# A nanobody against antibiotic biosynthesis monooxygenase

The target is antibiotic biosynthesis monooxygenase from Actinomycetota: MAKRVMIATMKANPGQRDELLAQFGDMFAVANAEAGTEVYTLVAGDDPDTVYMIEQYADQAAMDAHMGSESLAALYPKIGPFMADGGAVMGSVHQQLG

The starting nanobody, numbered sequentially along its chain: EVQLLESGGGEVQPGGSLRLSCAASGFTVSTADMSWYRQAPGKQREWVSIIKYFGKIEYAESVKGRFTISRDNAKNTLYLQMSSLRAEDTAVYYCARGELKLGSTYTESDVDYWGQGTLVTVKP

All structures and binding outcomes here are computed predictions, and none comes from a laboratory measurement.

## 1. p.Thr31Phe and p.Leu100Ile

Binder Thr31, in CDR1, rests against the target's helical Met67, Leu72 and Tyr76. Leu100, in CDR3, lies on target strand residues Gly87 and Ala88, forming a backbone hydrogen bond with Ala88. The variant ranks about level with the start, which remains the parent sequence. Phe31 keeps only Met67, and Ile100 only Ala88. The backbone bond survives, which may explain some of this tolerance.

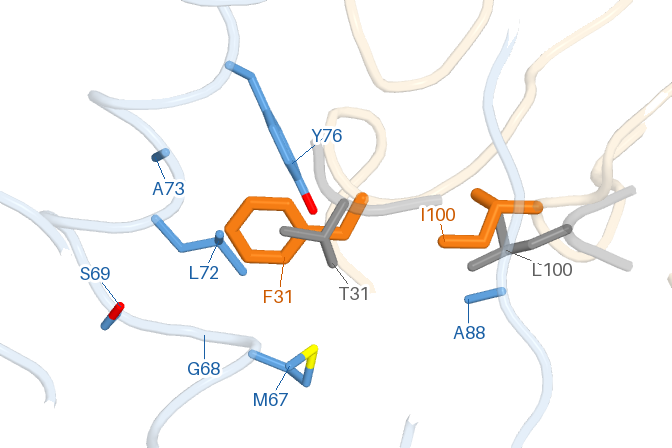
Swaps p.Thr31Phe and p.Leu100Ile, with old side chains gray, new ones orange and target residues, including Met67, Tyr76 and Ala88, blue. Only one of the repeated predictions is pictured each time, with dashes for its possible hydrogen bonds; a bond that most other predictions lack is treated as absent in the text.

## 2. p.Phe54Thr

In the binder's CDR2, Phe54 nestles against target Gly80, Met83, Ala84 and Asp85. With threonine, predicted affinity decreases sharply. The model cannot place the nanobody reliably, suggesting that a small polar group cannot replace the ring's broad surface.

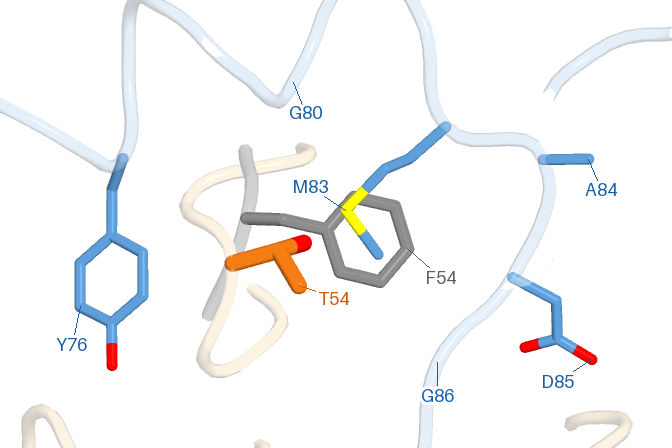
Swap p.Phe54Thr beside target Gly80, Met83 and Asp85.

## 3. p.Lys101Tyr and p.Leu102Arg

Binder Lys101 grazes target Asp85, Gly86 and Gly87, while Leu102 covers target Thr9, Lys11, Asp85 and Gly86. This variant ranks far worse. Tyr101 reaches target Met6, Met67 and Met90 and takes over the Ala88 backbone bond from binder Leu100; Arg102 only brushes Ala88. CDR3 appears to slip along the strand, and CDR2 loses contacts too.

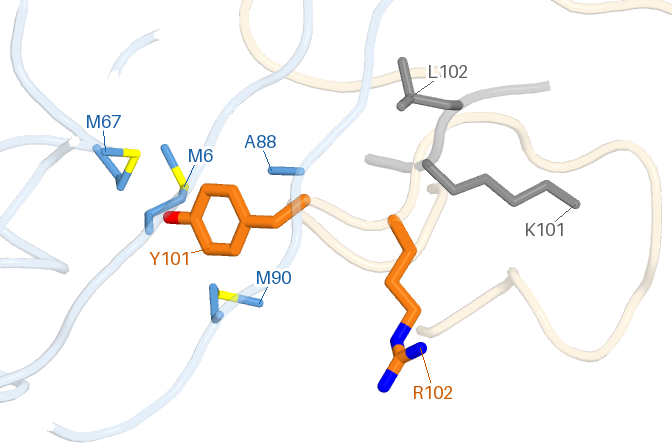
Swaps p.Lys101Tyr and p.Leu102Arg near target Met6, Met67 and Ala88, with the old binder superposed on the new pose.

## 4. p.Tyr53Thr and p.Leu102Pro

Binder Tyr53 touches target Tyr76 and Gly86, and Leu102 lies across the target's strands. By the model, the variant is much less likely to bind. No dependable pose emerges; the lost ring or proline's backbone constraint could be responsible.

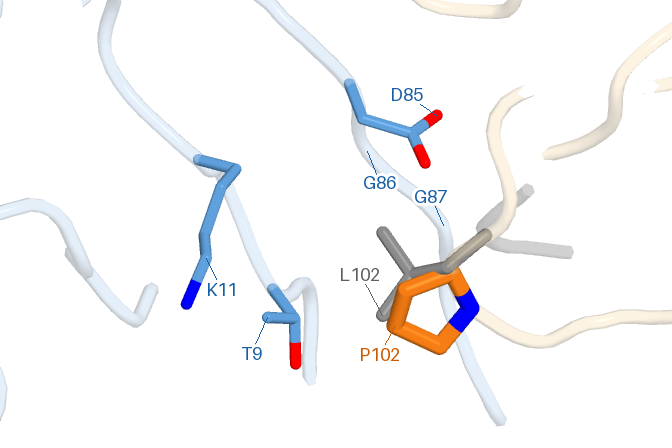
Swap p.Leu102Pro beside target Thr9, Lys11 and Asp85.

## 5. p.Phe54Val and p.Gly103Asn

Binder Phe54 sits against target Met83, and the Gly103 backbone hydrogen-bonds to target Asp85. Predicted affinity decreases greatly, and the binding geometry is uncertain. Valine may underfill the ring's site, though asparagine could also contribute.

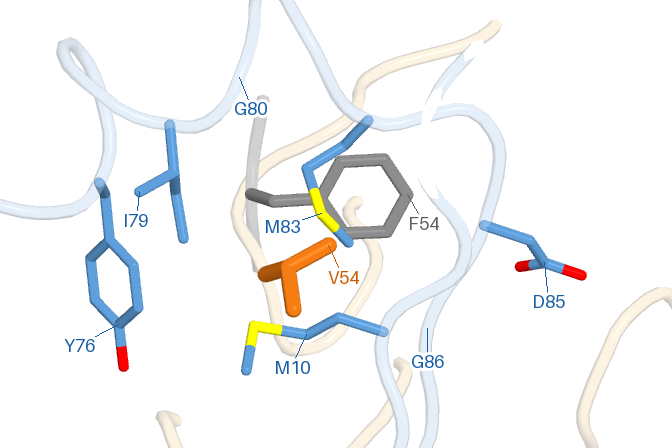
Swap p.Phe54Val among target Tyr76, Gly80 and Met83.

## 6. p.Lys56Met and p.Gly103Thr

Binder Lys56 hydrogen-bonds to the target's Ala84 backbone, and Gly103 to target Asp85. The pair ranks worse. Both bonds give way to glancing contact, and either loss may matter: methionine lacks lysine's donor group, and threonine lacks glycine's backbone freedom.

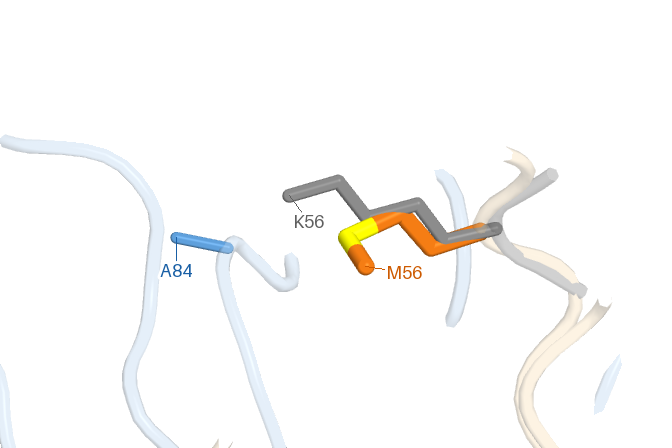
Swap p.Lys56Met beside target Ala84.

## 7. p.Phe54Lys and p.Lys101Tyr

Binder Phe54 meets target Gly80 and Met83, whereas Lys101 merely skims the strand. This combination ranks far worse. Its placement is unresolved, plausibly because a flexible, charged chain substitutes poorly for the ring at 54.

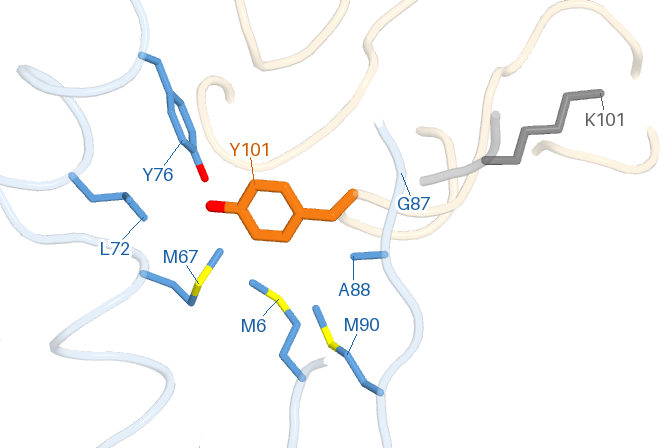
Swap p.Lys101Tyr near target Met6, Met67 and Ala88, with the variant superposed on the earlier pose.

## 8. p.Ser30Ala

Binder Ser30 lightly touches target Ala73 and Tyr76. Predicted affinity increases, and this variant becomes the parent sequence. Ala30 is equally peripheral, but neighbouring Thr31 gains contact with target Ala73. Removing the hydroxyl may let CDR1 settle against the helix.

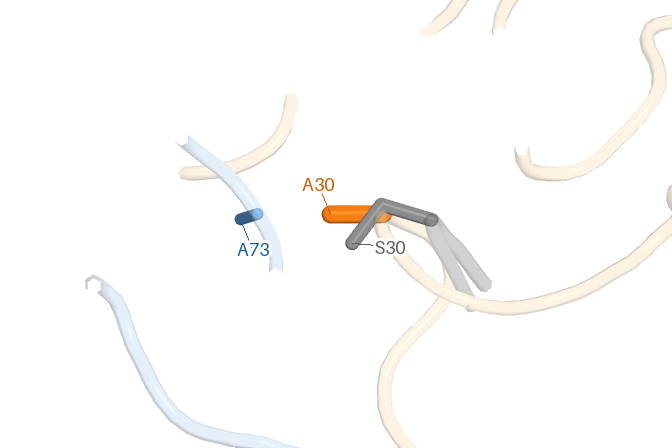
Swap p.Ser30Ala beside target Ala73.

## 9. p.Tyr53Arg and p.Leu100Tyr

Binder Tyr53 contacts target Tyr76 and Gly86; Leu100 contacts target Gly87 and Ala88. The model finds this variant less likely to bind. Arg53 retains Tyr76, and Tyr100 adds a hydrogen bond to the Gly87 backbone. However, binder Phe54 trades target Asp85 for Tyr76 and Ile79, and binder Lys56 loses its bond. Disturbing CDR2 may outweigh the gains.

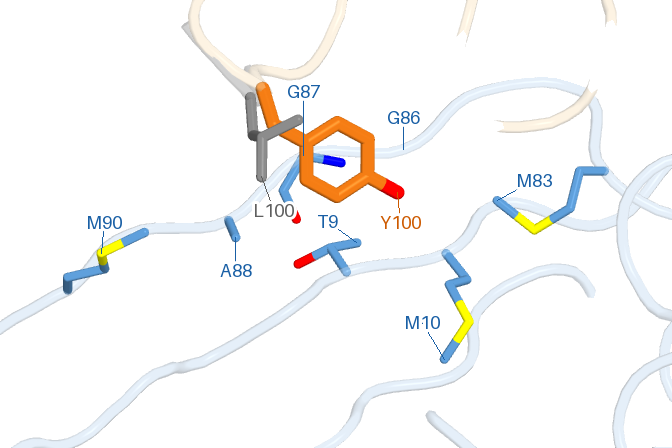
Swap p.Leu100Tyr along target Gly86, Gly87 and Ala88.

## 10. p.Thr28Ile and p.Leu100Val

Binder Thr28 leans on target Gly68, and Leu100 on target Gly87 and Ala88. Predicted affinity decreases. Ile28 keeps Gly68, and Val100 keeps the backbone bond but loses its other contact with Ala88. Binder Thr31 also releases target Leu72 and its bond to the Met67 backbone, so small losses may be adding up.

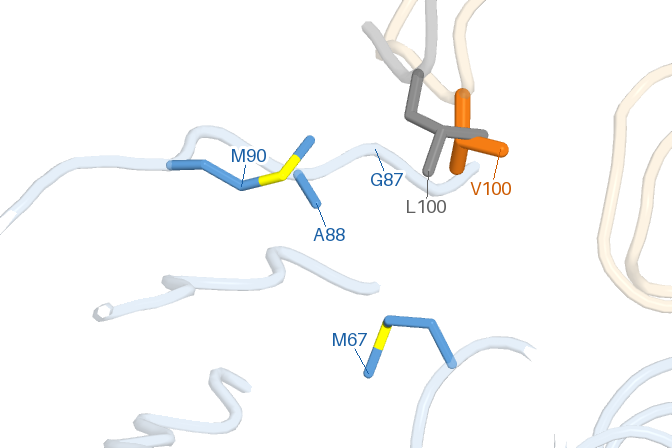
Swap p.Leu100Val beside target Gly87 and Ala88.

## 11. p.Tyr53Ile and p.Leu102Lys

Binder Tyr53 spans target Tyr76 and Gly86, while Leu102 covers target Thr9 and Asp85 through Gly87. The variant ranks far worse. It docks differently, with the Ile53 backbone bonding to Tyr76 and Lys102 finding no lasting partner. The original pair probably helps set the nanobody's orientation.

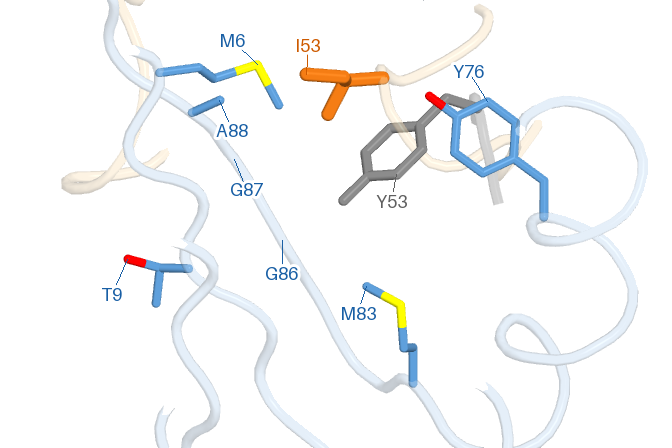
Swap p.Tyr53Ile near target Tyr76, Met83 and Gly86.

## 12. p.Phe54Tyr and p.Leu100Arg

Binder Phe54 adjoins target Gly80 and Met83 through Asp85, and Leu100 pairs with target Ala88. The variant ranks better, and both swaps enter the parent sequence. Tyr54 keeps most of the ring's contacts and hydrogen-bonds to the target's Gly86 backbone. Arg100 preserves the Ala88 pairing and bonds to target Tyr76. Either new bond could contribute.

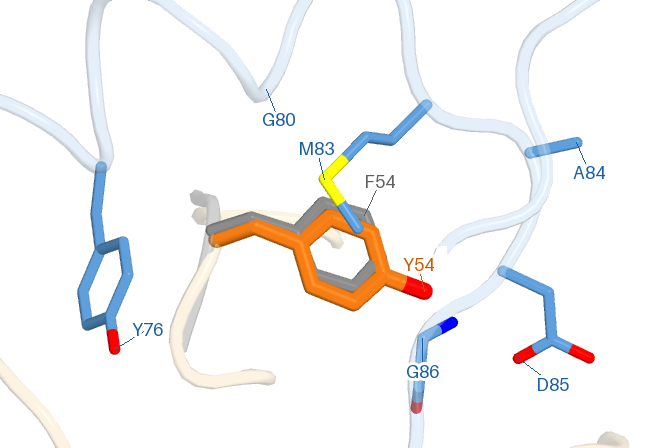
Swap p.Phe54Tyr among target Gly80, Met83 and Gly86.

## 13. p.Leu102Asp

Binder Leu102 lies over target Thr9 and Asp85 through Gly87. Aspartate makes binding less likely, by the model. Its carboxylate sits near that of Asp85, so repulsion presumably replaces favourable nonpolar contact.

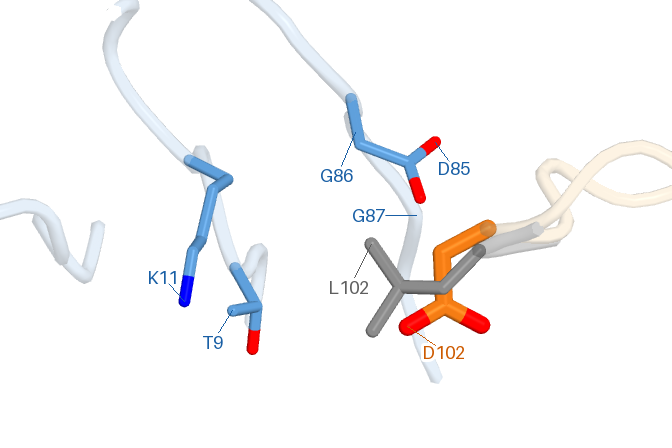
Swap p.Leu102Asp beside target Thr9 and Asp85.

## 14. p.Arg100Met

Binder Arg100 hydrogen-bonds to target Tyr76 and runs along Gly87 and Ala88. Predicted affinity is essentially unchanged, so arginine stays. Met100 loses Tyr76 but retains the strand contacts and backbone bond, while binder Thr31 gains contact with target Met67. The Tyr76 bond seems dispensable, pointing to Tyr54 as the likelier source of the gain in variant 12.

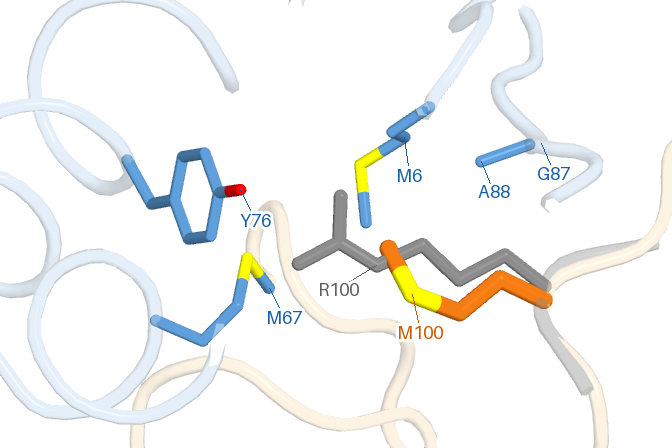
Swap p.Arg100Met near target Tyr76, Gly87 and Ala88.

## 15. p.Gly98Asn and p.Glu99Arg

Neither Gly98 nor Glu99, in the binder's CDR3, consistently touches the target. Predicted affinity increases, and the parent sequence takes both swaps. Asn98 and Arg99 also lack lasting target partners, so contacts do not explain the gain. An effect on loop shape or overall charge is possible.

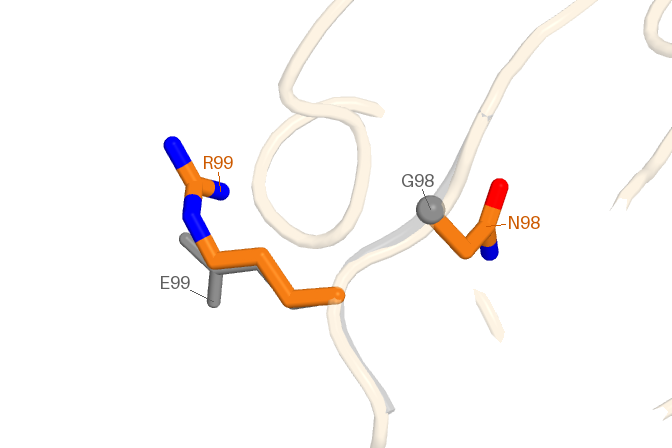
Swaps p.Gly98Asn and p.Glu99Arg, with no target residue near enough to draw.

## 16. p.Thr28Ile and p.Tyr54Ala

Binder Thr28 touches target Gly68; Tyr54 meets target Gly80, Met83 and Asp85 and bonds to Gly86. This variant ranks far worse. Ile28 holds its contact, but Ala54 retains only Met83. Ring loss is the likelier cause, although binder Thr31 also loses target Leu72, as in the earlier Ile28 variant.

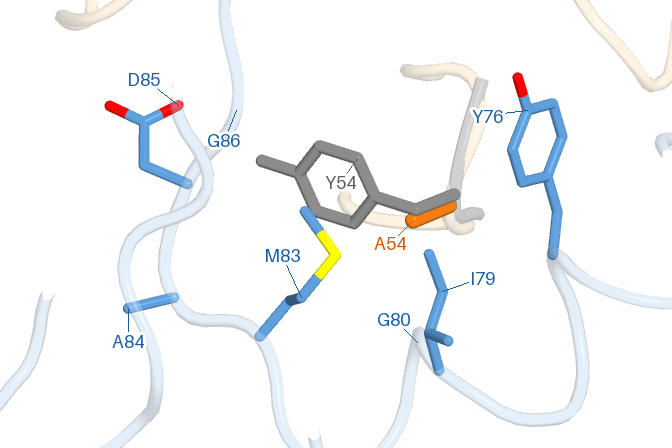
Swap p.Tyr54Ala among target Gly80, Met83 and Gly86.

## 17. p.Ser104Thr

Binder Ser104 has no regular partner on the target. The ranking hardly moves, and serine is retained. Thr104 is similarly unengaged, so its extra methyl group probably matters little.

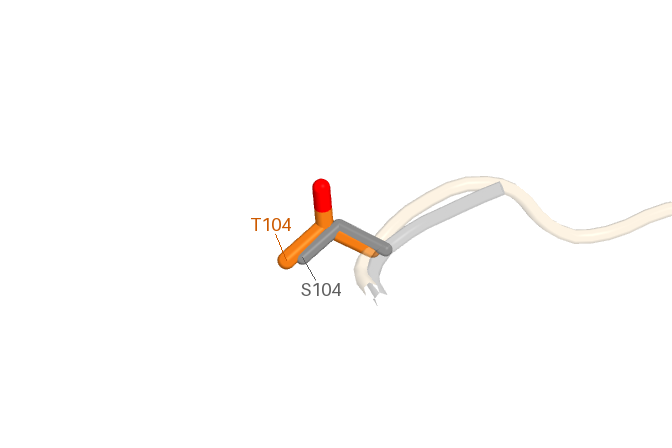
Swap p.Ser104Thr, with no target residue within drawing range.

## 18. p.Thr31Arg

Binder Thr31 bonds to the target's Met67 backbone and fits against Leu72, Ala73 and Tyr76. With arginine, predicted affinity decreases. Arg31 bonds to the backbones of target Met67, Gly68 and Ser69 but leaves Leu72 and Ala73, and binder Arg100 loses target Met6. Since variant 1 tolerates phenylalanine, the cost may lie in accommodating a charge more than in bulk.

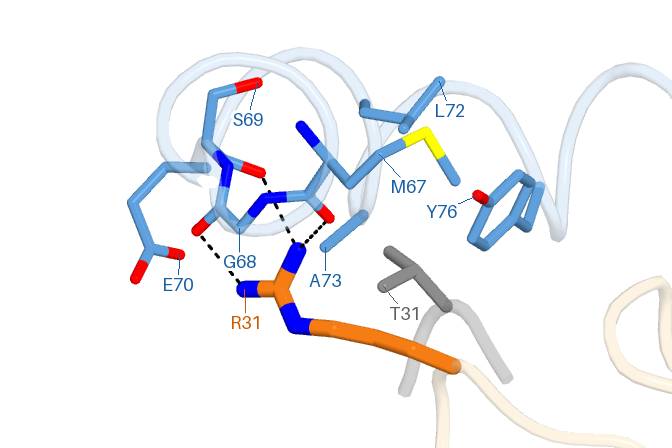
Swap p.Thr31Arg beside target Met67, Gly68, Ser69 and Tyr76.

## 19. p.Tyr53Gln and p.Gly103Asn

Binder Tyr53 rests on target Tyr76, and Gly103 bonds to target Asp85. The model rates this variant far less likely to bind. Both contacts persist, but binder Lys52 exchanges its salt bridge with Asp85 for a bond to the target's Gly86 backbone. The lost charge pair may account for part of the drop.

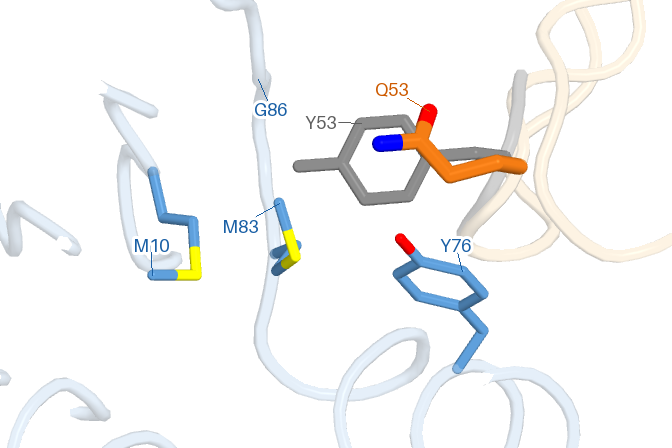
Swap p.Tyr53Gln near target Tyr76 and Gly86.

## The final design and what the target wants

The best design is variant 15, which carries p.Ser30Ala, p.Phe54Tyr, p.Gly98Asn, p.Glu99Arg and p.Leu100Arg. It ranks far better than the start, and its interface is predicted with confidence.

Final sequence: EVQLLESGGGEVQPGGSLRLSCAASGFTVATADMSWYRQAPGKQREWVSIIKYYGKIEYAESVKGRFTISRDNAKNTLYLQMSSLRAEDTAVYYCARNRRKLGSTYTESDVDYWGQGTLVTVKP

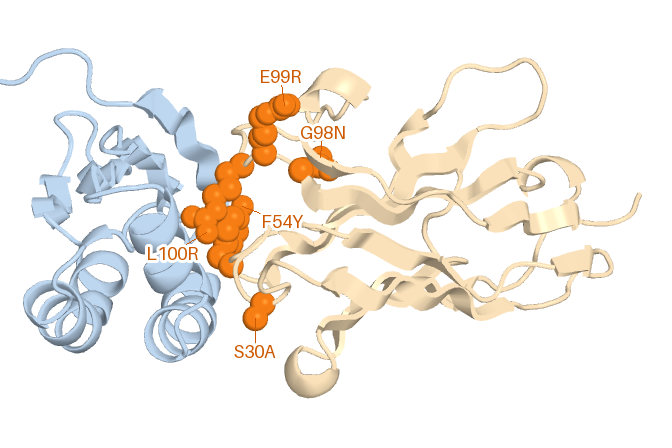
The whole final complex, with the target pale blue, the binder pale orange and side chains that differ from the start as orange spheres.

The predictions favour an aromatic ring at binder position 54, against target Gly80 and Met83, probably best as a tyrosine that also bonds to Gly86. Around target Asp85, they favour the binder's Lys52 for a salt bridge, Gly103 for a backbone bond and Leu102 for nonpolar cover. Binder Tyr53 on target Tyr76 and binder Lys56 at target Ala84 complete this patch, though both are varied only in paired swaps.

Binder position 100 pairs with target Ala88 through its backbone, and arginine and methionine serve about equally. Facing the helices, the model prefers the compact Ala30 and Thr31. It also favours Asn98 with Arg99, for reasons the contacts leave open.

The predictions argue against losing the ring at 53 or 54, placing a charge at 102, or putting arginine at 31. Extra hydrogen bonds appear to be a poor bargain when they displace contacts that already fit.